Scientist: The target is HmuV, the hemin import ATP-binding protein from Puniceicoccales, and the binder is a nanobody.
Target sequence: MLCADKVSFSYGRRTVVDNVSLAVEPGKVIAILGPNGAGKTSLFRLLSGGEEPEEGTVTLDGKPLKSFAAEALARRRSVLPQTSQLGFNFTVREVVEMGRLPHARVDKSVDEEAVVEQAMAQADIGNFAERHFLSLSGGERQRVHLARCLAQVWPGDSTPAESRYLLLDEPTNNLDISHQHTCLREARLLATKGVGVACILHDFNLALAYADTCVVLFDGMVRASGTVATALTAEVISDVFGVEATMIEHEGQRVLVTLARPD
Starting nanobody, numbered straight along its chain: QVQLQESGGGLVQPGGSLRLSCAASGRLFIIVAYSWFRQAPGKEREFVATASWTGDRTFYADSVQGRFTVSRDNAKNTVYLQMNSLKPEDTAVYYCAILIFDLERGLTYYWGQGTQVTVSS

The two are predicted to dock like this:
């Protein structure tokens, strides 16, 4: 498991993460939710190893995250940041191949070309592998970046001894609704292959549809956590976001509806 | 922290040559590519050339093809831009950039401060 245990972090005197715990479980999707300024980005940085906690610990399969060499950590977890810019027009294949760079000097028993092909096939981008990246739509670029991240932590058909993790920072931001669903479906497919997935989301209904568990942050602290069914309730959303919300059911699927109120 | 130090800019006559270099230092993880960009006054920053992570692939903007040559020295984490047959329209601030595999941010560019190249008669 990739775990944060009672972690805290401050910018100067301003505490932005305060005694937060969460676990990214192999084969599960956890959503990180909360209003802007709730500490989501800072918590994400602590989980990824981009920032050290001032209190508490981040562990990967029981070992402190800071004890991992950078290349060893890059073989165990990948990060899809909120924005990814490429200043040169690489081919789609070249971008996905970049995910294998952390593995370039490890045992050569792995067929690197096959990993890249399988990651592209899973992300449904194999048919434009030779197209140039900058010619793609925003949704297509997102799938290429997701394929790159999948290739980085590819489970393979050999039985790796250690679990792998995918960390997604607002992967649905600025996407139309069709691309939002496609992105999260691909993340869900990774989880079905044993990858632990954590994603920062703004849309509660996407979390209800695609996540197993969630953490709702408010003022740098956990307001609610657990399964999406138990933690992501109309009461929690109304309290945290200051809106009126209700839960409805349609064909066995729960949907949060926020209400327009003039107050 | 990644730091980039460009050098080799200056004033040159049309038809002349300059060689730019850019050395990367600091906490380097996995370098994917070295690139040169330029920005003329009042214009957007534009791509000039890149040397890929193997050094086997180089790519050039159409406006510099045949005149500019990019190369890299992986042992020194340094990239070079040889600029020949310079024209007044090559006048710009030239930026070195490296594309790295950043632990926090994934694939990202780090940028140098830039070096001025001026081509005037």
Structures and binding effects here are all computed estimates, and only experiments could confirm them. The first round takes the starting design as the template and makes two CDR1 swaps, F29S + V32S. How does the pair fare?

Colleague: It is a poorer predicted binder, so the template stays as it is. In the template, binder F29 rests on the target's A70, and binder V32 sits against M98 and L101 on a target helix. With both serines in place, the model gives no reliable placement. Small, polar serine probably gives up greasy contact at 32, but the round can't separate the two swaps.

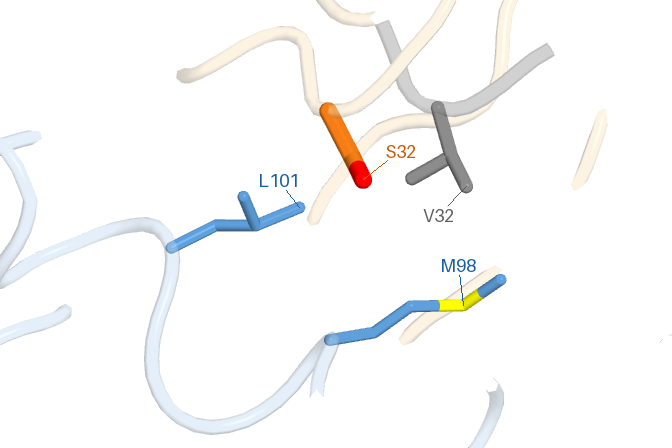
Binder swap V32S near target residues M98 and L101, with the old side chain in gray, the new one in orange and the target in blue. Dashes in these pictures mark polar contacts in a single prediction; some don't hold up in repeat predictions, and the text doesn't count them.

Scientist: Next is F59V + L107Y, one swap in CDR2 and one in CDR3. What happens?

Colleague: The pair scores far below the template and is dropped. Binder F59 lies against the target's F88, while binder L107 nestles between M98 and the carbon chain of R148. The variant has no trustworthy pose, so its new contacts are unknown. Tyrosine is bulkier and more polar than leucine, which may suit the spot at 107 badly, though F59V could share the blame.

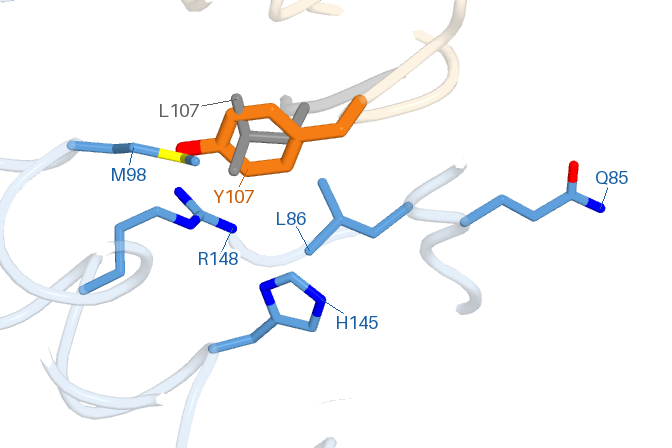
Binder swap L107Y, drawn with target residues Q85, L86, M98, H145 and R148.

Scientist: Then four swaps at once: R57Y in CDR2, with F101D + E104L + L107P in CDR3.

Colleague: That set is expected to be a much weaker binder, and none of it carries forward. The template's R57 pairs its positive charge with the target's E94, and its E104 does the reverse with the target's R45. F101 covers P102 and Q152. The swaps remove both charge pairs and put a negative charge where F101's aromatic ring was, a likely source of trouble. Again the model can't place the variant with confidence, so no single swap can be blamed.

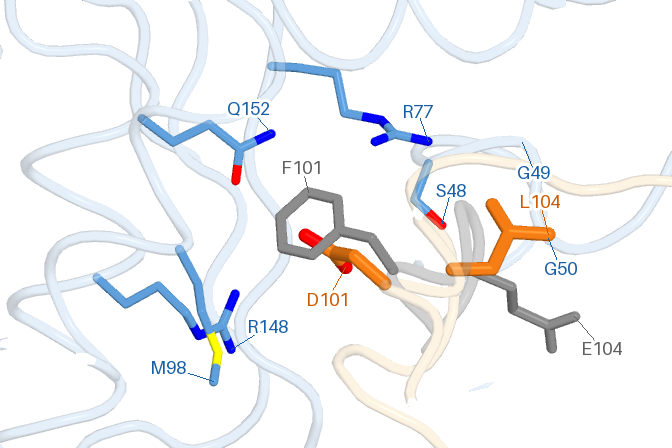
Binder swaps E104L and F101D, drawn with target residues S48, G49, G50, R77, M98, R148 and Q152.

Scientist: Another CDR3 set follows: L103I + L107Y + Y109F. Two of those look mild on paper.

Colleague: Together they underperform the template by a wide margin in silico, and it stands. Binder L103 touches the target's A70, and its backbone hydrogen-bonds to R77. Y109 covers L86 and G87. The pose is too uncertain to show which contacts survive. Tyrosine's size and polarity at 107 are one plausible cause, but the other two swaps aren't cleared.

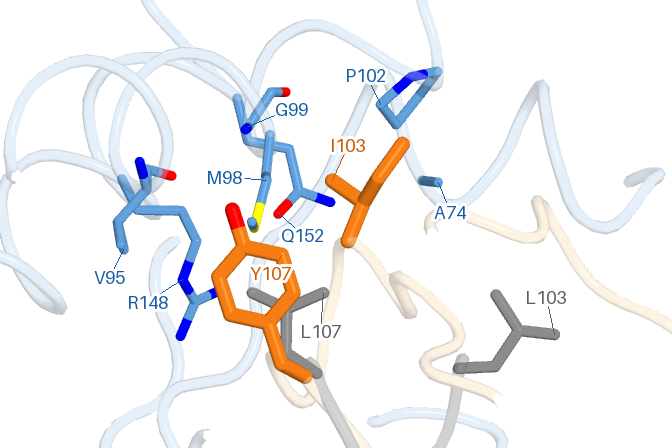
Binder swaps L103I and L107Y, laid onto the earlier design's pose, with target residues A74, V95, M98, G99, P102, R148 and Q152.

Scientist: What about T54I in CDR2 with F101L + E104A in CDR3?

Colleague: This trio outperforms the template in silico and becomes the new one. Binder T54 had no steady contact with the target, whereas I54 reaches E94, E97, M98 and L101. L101 in the binder keeps P102 but lets go of Q152, and A104 gives up the salt bridge to R45 for light touches on its neighbors. The new greasy contact at 54 probably helps, though the three swaps arrive together.

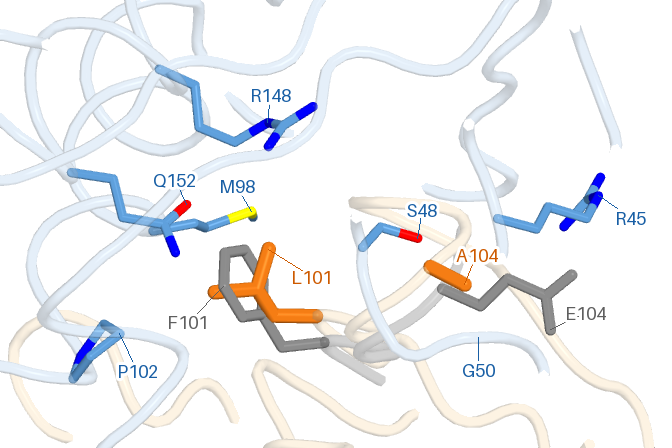
Binder swaps F101L and E104A, drawn with target residues R45, S48, G50, M98, P102, R148 and Q152.

Scientist: Now a lone CDR2 swap on that template, G55R.

Colleague: It is predicted to boost binding, so R55 is carried forward. Glycine has no side chain to offer and made no steady contact. The arginine forms a salt bridge with the target's E97, and opposite charges meeting there is the likely reason for the gain. Since nothing else changes, the credit belongs to this swap.

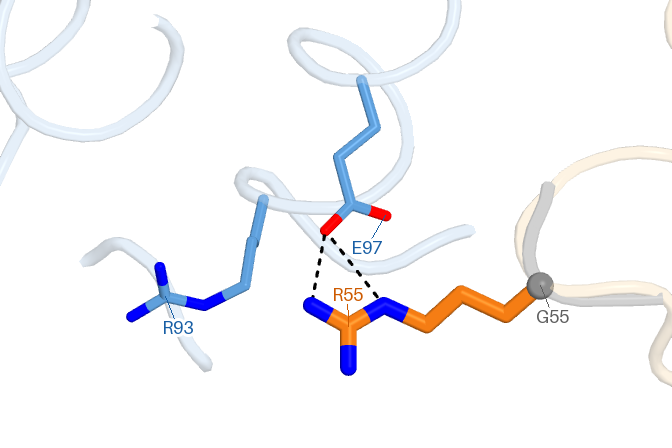
Binder swap G55R, drawn with target residues R93 and E97.

Scientist: The next round joins I30V in CDR1 to L101H + L107S in CDR3.

Colleague: It is a far poorer predicted binder, and the template is kept. V30 swaps contact with the target's E71 and P102 for contact with L101. H101 leaves P102, settles on M98 and R148, and hydrogen-bonds to the backbone of M98. S107 only grazes L86 and M98, having lost R148. Serine is too small and polar to replace leucine's greasy surface, which may explain much of the drop.

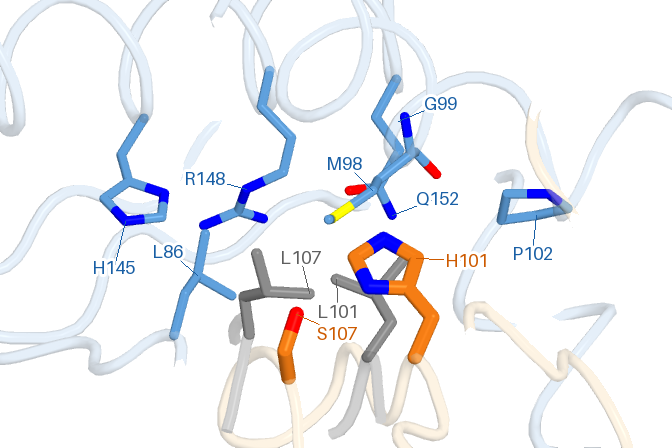
Binder swaps L107S and L101H, drawn with target residues L86, M98, G99, P102, H145, R148 and Q152.

Scientist: Four more: I54R in CDR2, and L103I + L107E + Y109D in CDR3. That brings several charges in.

Colleague: The set scores below the template, which remains in place. E107 does find partners, a salt bridge with the target's R148 and a hydrogen bond to H145, and D109 hydrogen-bonds to the backbone of G87. But R54 keeps only a faint touch on E97 where I54 had broad contact, the whole pose moves, and binder R55 loses its salt bridge with E97. Losing the greasy contact at 54 plausibly outweighs the new polar ones.

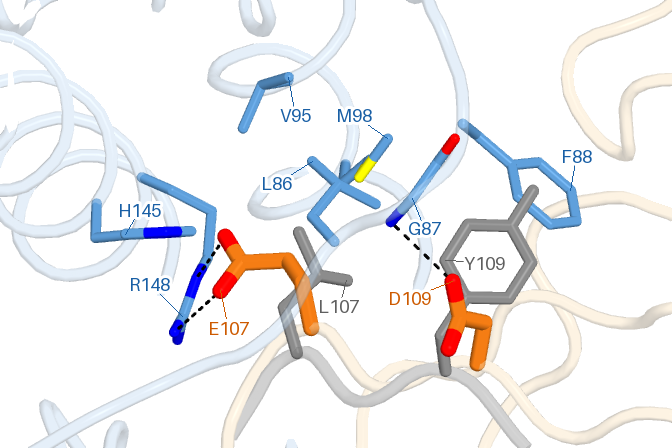
Binder swaps L107E and Y109D, drawn with target residues L86, G87, F88, V95, M98, H145 and R148.

Scientist: How does W53R in CDR2 with L103V in CDR3 do?

Colleague: The pair is expected to be a stronger binder, and both swaps join the template. R53 touches the target's L101 more lightly than the tryptophan did. V103 holds on to L73 and the backbone hydrogen bond to R77, trading G49 for A70. These contacts don't clearly explain the gain, nor say which swap brings it.

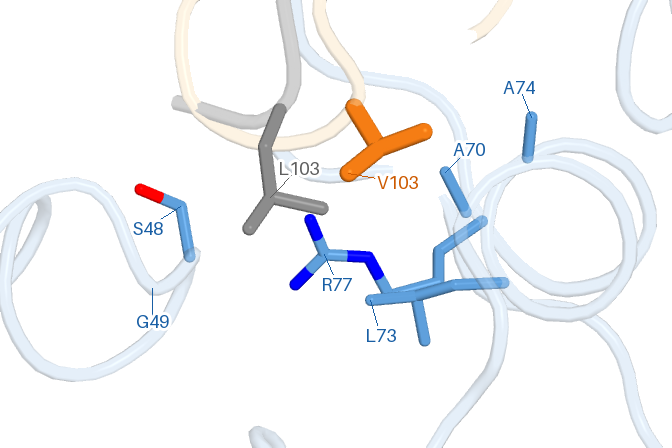
Binder swap L103V, drawn with target residues S48, G49, A70, L73, A74 and R77.

Scientist: Then I31L in CDR1 with L99P + R105V + Y109G in CDR3.

Colleague: That combination falls far below the template and is set aside. Binder L99 had been against the target's L86, F90 and M98; P99 meets F88 and F90 instead. G109 has no side chain to cover L86 and G87 or to hydrogen-bond to F88's backbone, which may be part of the problem. L31 and V105 make only slight contact, the pose shifts, and binder T50 and F59 both come away from F88.

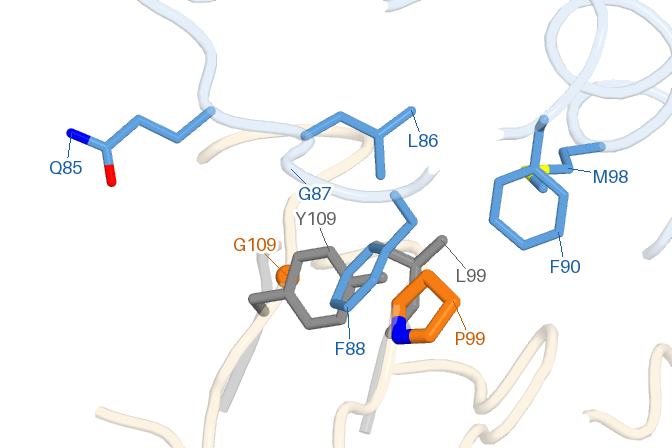
Binder swaps L99P and Y109G, drawn with target residues Q85, L86, G87, F88, F90 and M98.

Scientist: A single CDR2 swap comes next, S52D.

Colleague: It scores level with the template, so S52 stays. D52 sits more firmly on the target's F90 than serine did, and binder A33 and S35 pick up contact with F88. Meanwhile binder F47 and T50 lose theirs with F88. The gains and losses seem to cancel.

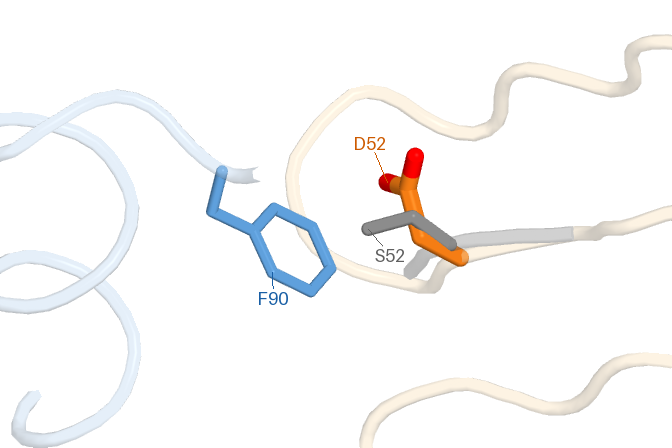
Binder swap S52D, drawn with target residue F90.

Scientist: And F29D, alone in CDR1?

Colleague: This one is a better predicted binder, and D29 enters the template. Both the phenylalanine and the smaller, charged aspartate touch the target's A70, so the listed contacts don't explain the gain. As a lone swap, though, it shows that the model doesn't need an aromatic ring here.

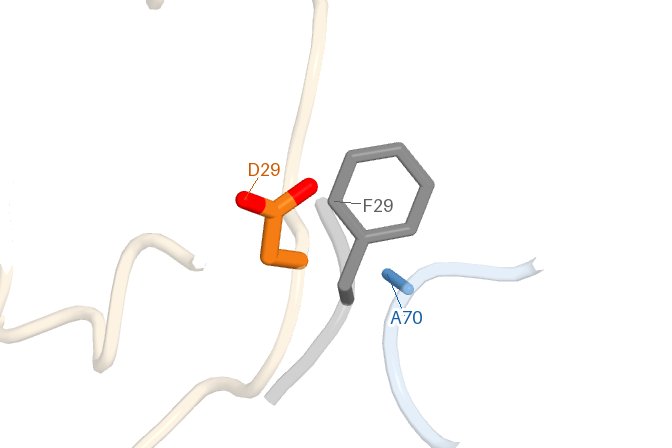
Binder swap F29D, drawn with target residue A70.

Scientist: Next, R53K in CDR2 with L99W + L101M in CDR3.

Colleague: The trio is predicted to diminish binding severely, and the template holds. K53 just brushes the target's L101. M101 keeps P102 and adds M98. W99, however, meets only G87, losing L86, F90 and M98, and binder F37 loses G87. Tryptophan's bulk may fit poorly at 99, but the swaps aren't tested apart.

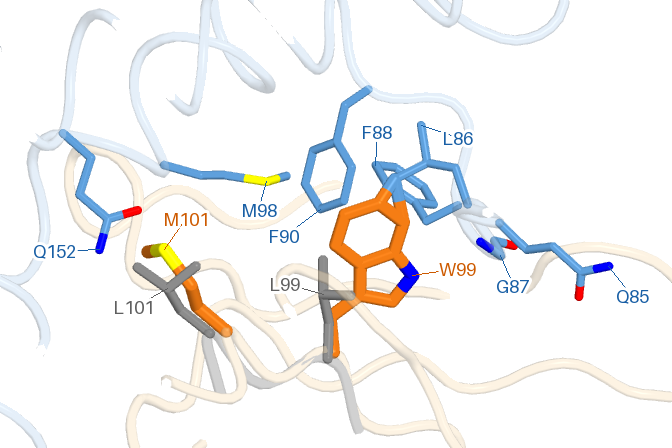
Binder swaps L99W and L101M, drawn with target residues Q85, L86, G87, F88, F90, M98 and Q152.

Scientist: Here is a set that returns 55 to glycine: R55G, with L99E + T108Q + Y109E in CDR3.

Colleague: It outperforms the template in silico, and all four swaps are carried forward. G55 gives up the salt bridge with the target's E97, but also removes a positive charge from beside R93. E99 only skims L86, G87 and F88, and Q108 lightly meets P81. E109 rests on L86 and hydrogen-bonds to the backbone of G87. That bond may help, yet the contacts don't settle which swap matters.

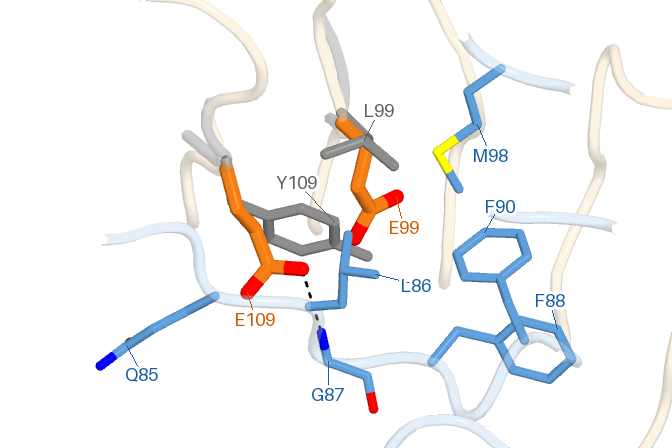
Binder swaps Y109E and L99E, drawn with target residues Q85, L86, G87, F88, F90 and M98.

Scientist: What does F59Y do by itself in CDR2?

Colleague: It neither outscores nor trails the template, so F59 remains. Y59 keeps the contact with the target's F88 and adds a hydrogen bond to E94. That extra bond seems to bring little overall.

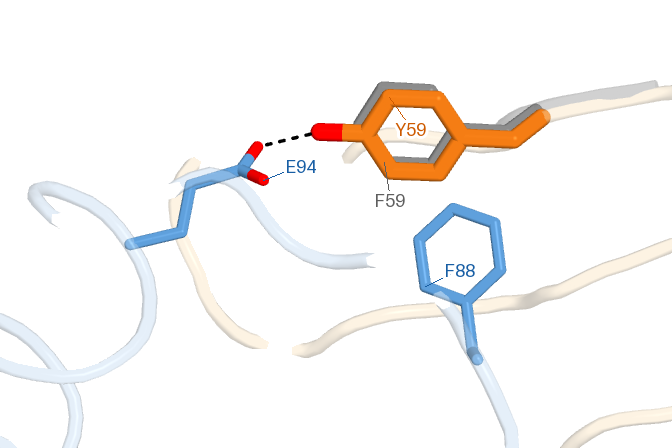
Binder swap F59Y, drawn with target residues F88 and E94.

Scientist: And I30K + A33I in CDR1 with V103I + R105L in CDR3?

Colleague: They make a far weaker predicted binder, and the template is unchanged. Binder I30 lies on the target's E71, L101 and P102, A33 on F90, and V103 on A70, L73 and A74. R105 hydrogen-bonds to the backbone of G50, which leucine's side chain cannot do. That loss may contribute, but the variant has no dependable pose and the four swaps can't be told apart.

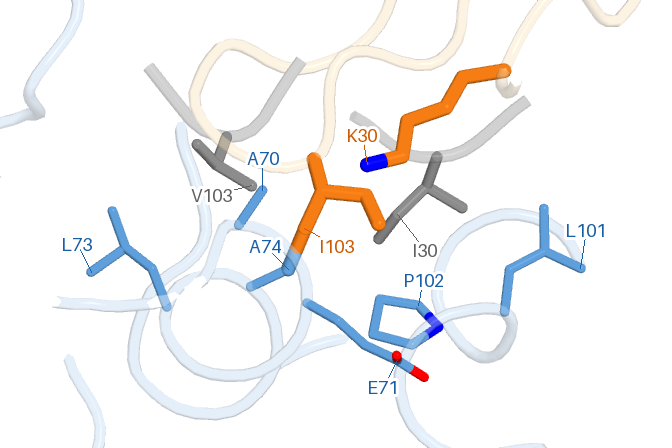
Binder swaps V103I and I30K, drawn with target residues A70, E71, L73, A74, L101 and P102.

Scientist: So which design comes out on top overall?

Colleague: The template from the R55G + L99E + T108Q + Y109E round, which is expected to be a far stronger binder than the starting design.
Best design: QVQLQESGGGLVQPGGSLRLSCAASGRLDIIVAYSWFRQAPGKEREFVATASRIGDRTFYADSVQGRFTVSRDNAKNTVYLQMNSLKPEDTAVYYCAIEILDVARGLQEYWGQGTQVTVSS

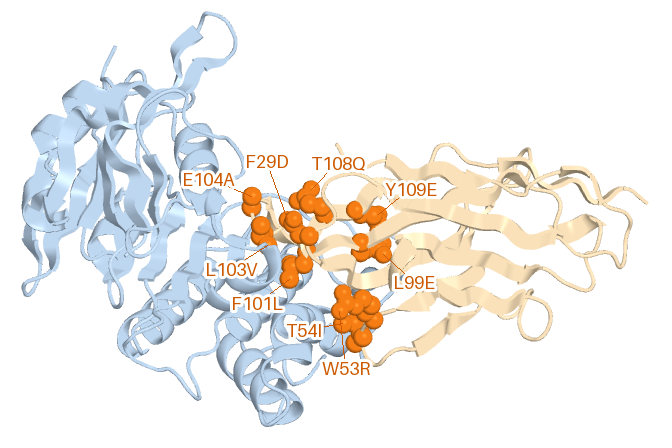
The whole final complex, with the target in pale blue, the binder in pale orange and the side chains that differ from the start as orange spheres.

Scientist: What does this target want from a binder, then?

Colleague: The predictions favor a greasy core against the target helix holding M98, L101 and P102. Binder I30, V32, I54, L101 and L107 supply it, and F47 and F59 cover F88 beside it. At 107, every replacement tried, whether tyrosine, proline, serine or glutamate, sits in a losing set, so leucine looks worth keeping, though no round tests it alone. At 54, isoleucine arrives in a winning set and arginine in a losing one. At 59, tyrosine does as well as phenylalanine.

Scientist: And around that core?

Colleague: Valine at 103 looks suitable against A70, L73 and A74, with its backbone bonded to R77; isoleucine appears there only in losing sets. R105 seems worth keeping for its bond to G50's backbone. The edges tolerate charge: D29 helps on its own, and E99 and E109 come in with a winning set. Arginine at 55 helps alone by pairing with E97, yet a later winning set does without it, so it is an option rather than a need. The things to avoid are polar or misshapen side chains in the greasy core, tryptophan or proline at 99, and the assumption that a new salt bridge makes up for lost greasy contact. Most of these lessons rest on swaps made together, so they are leads to test one at a time.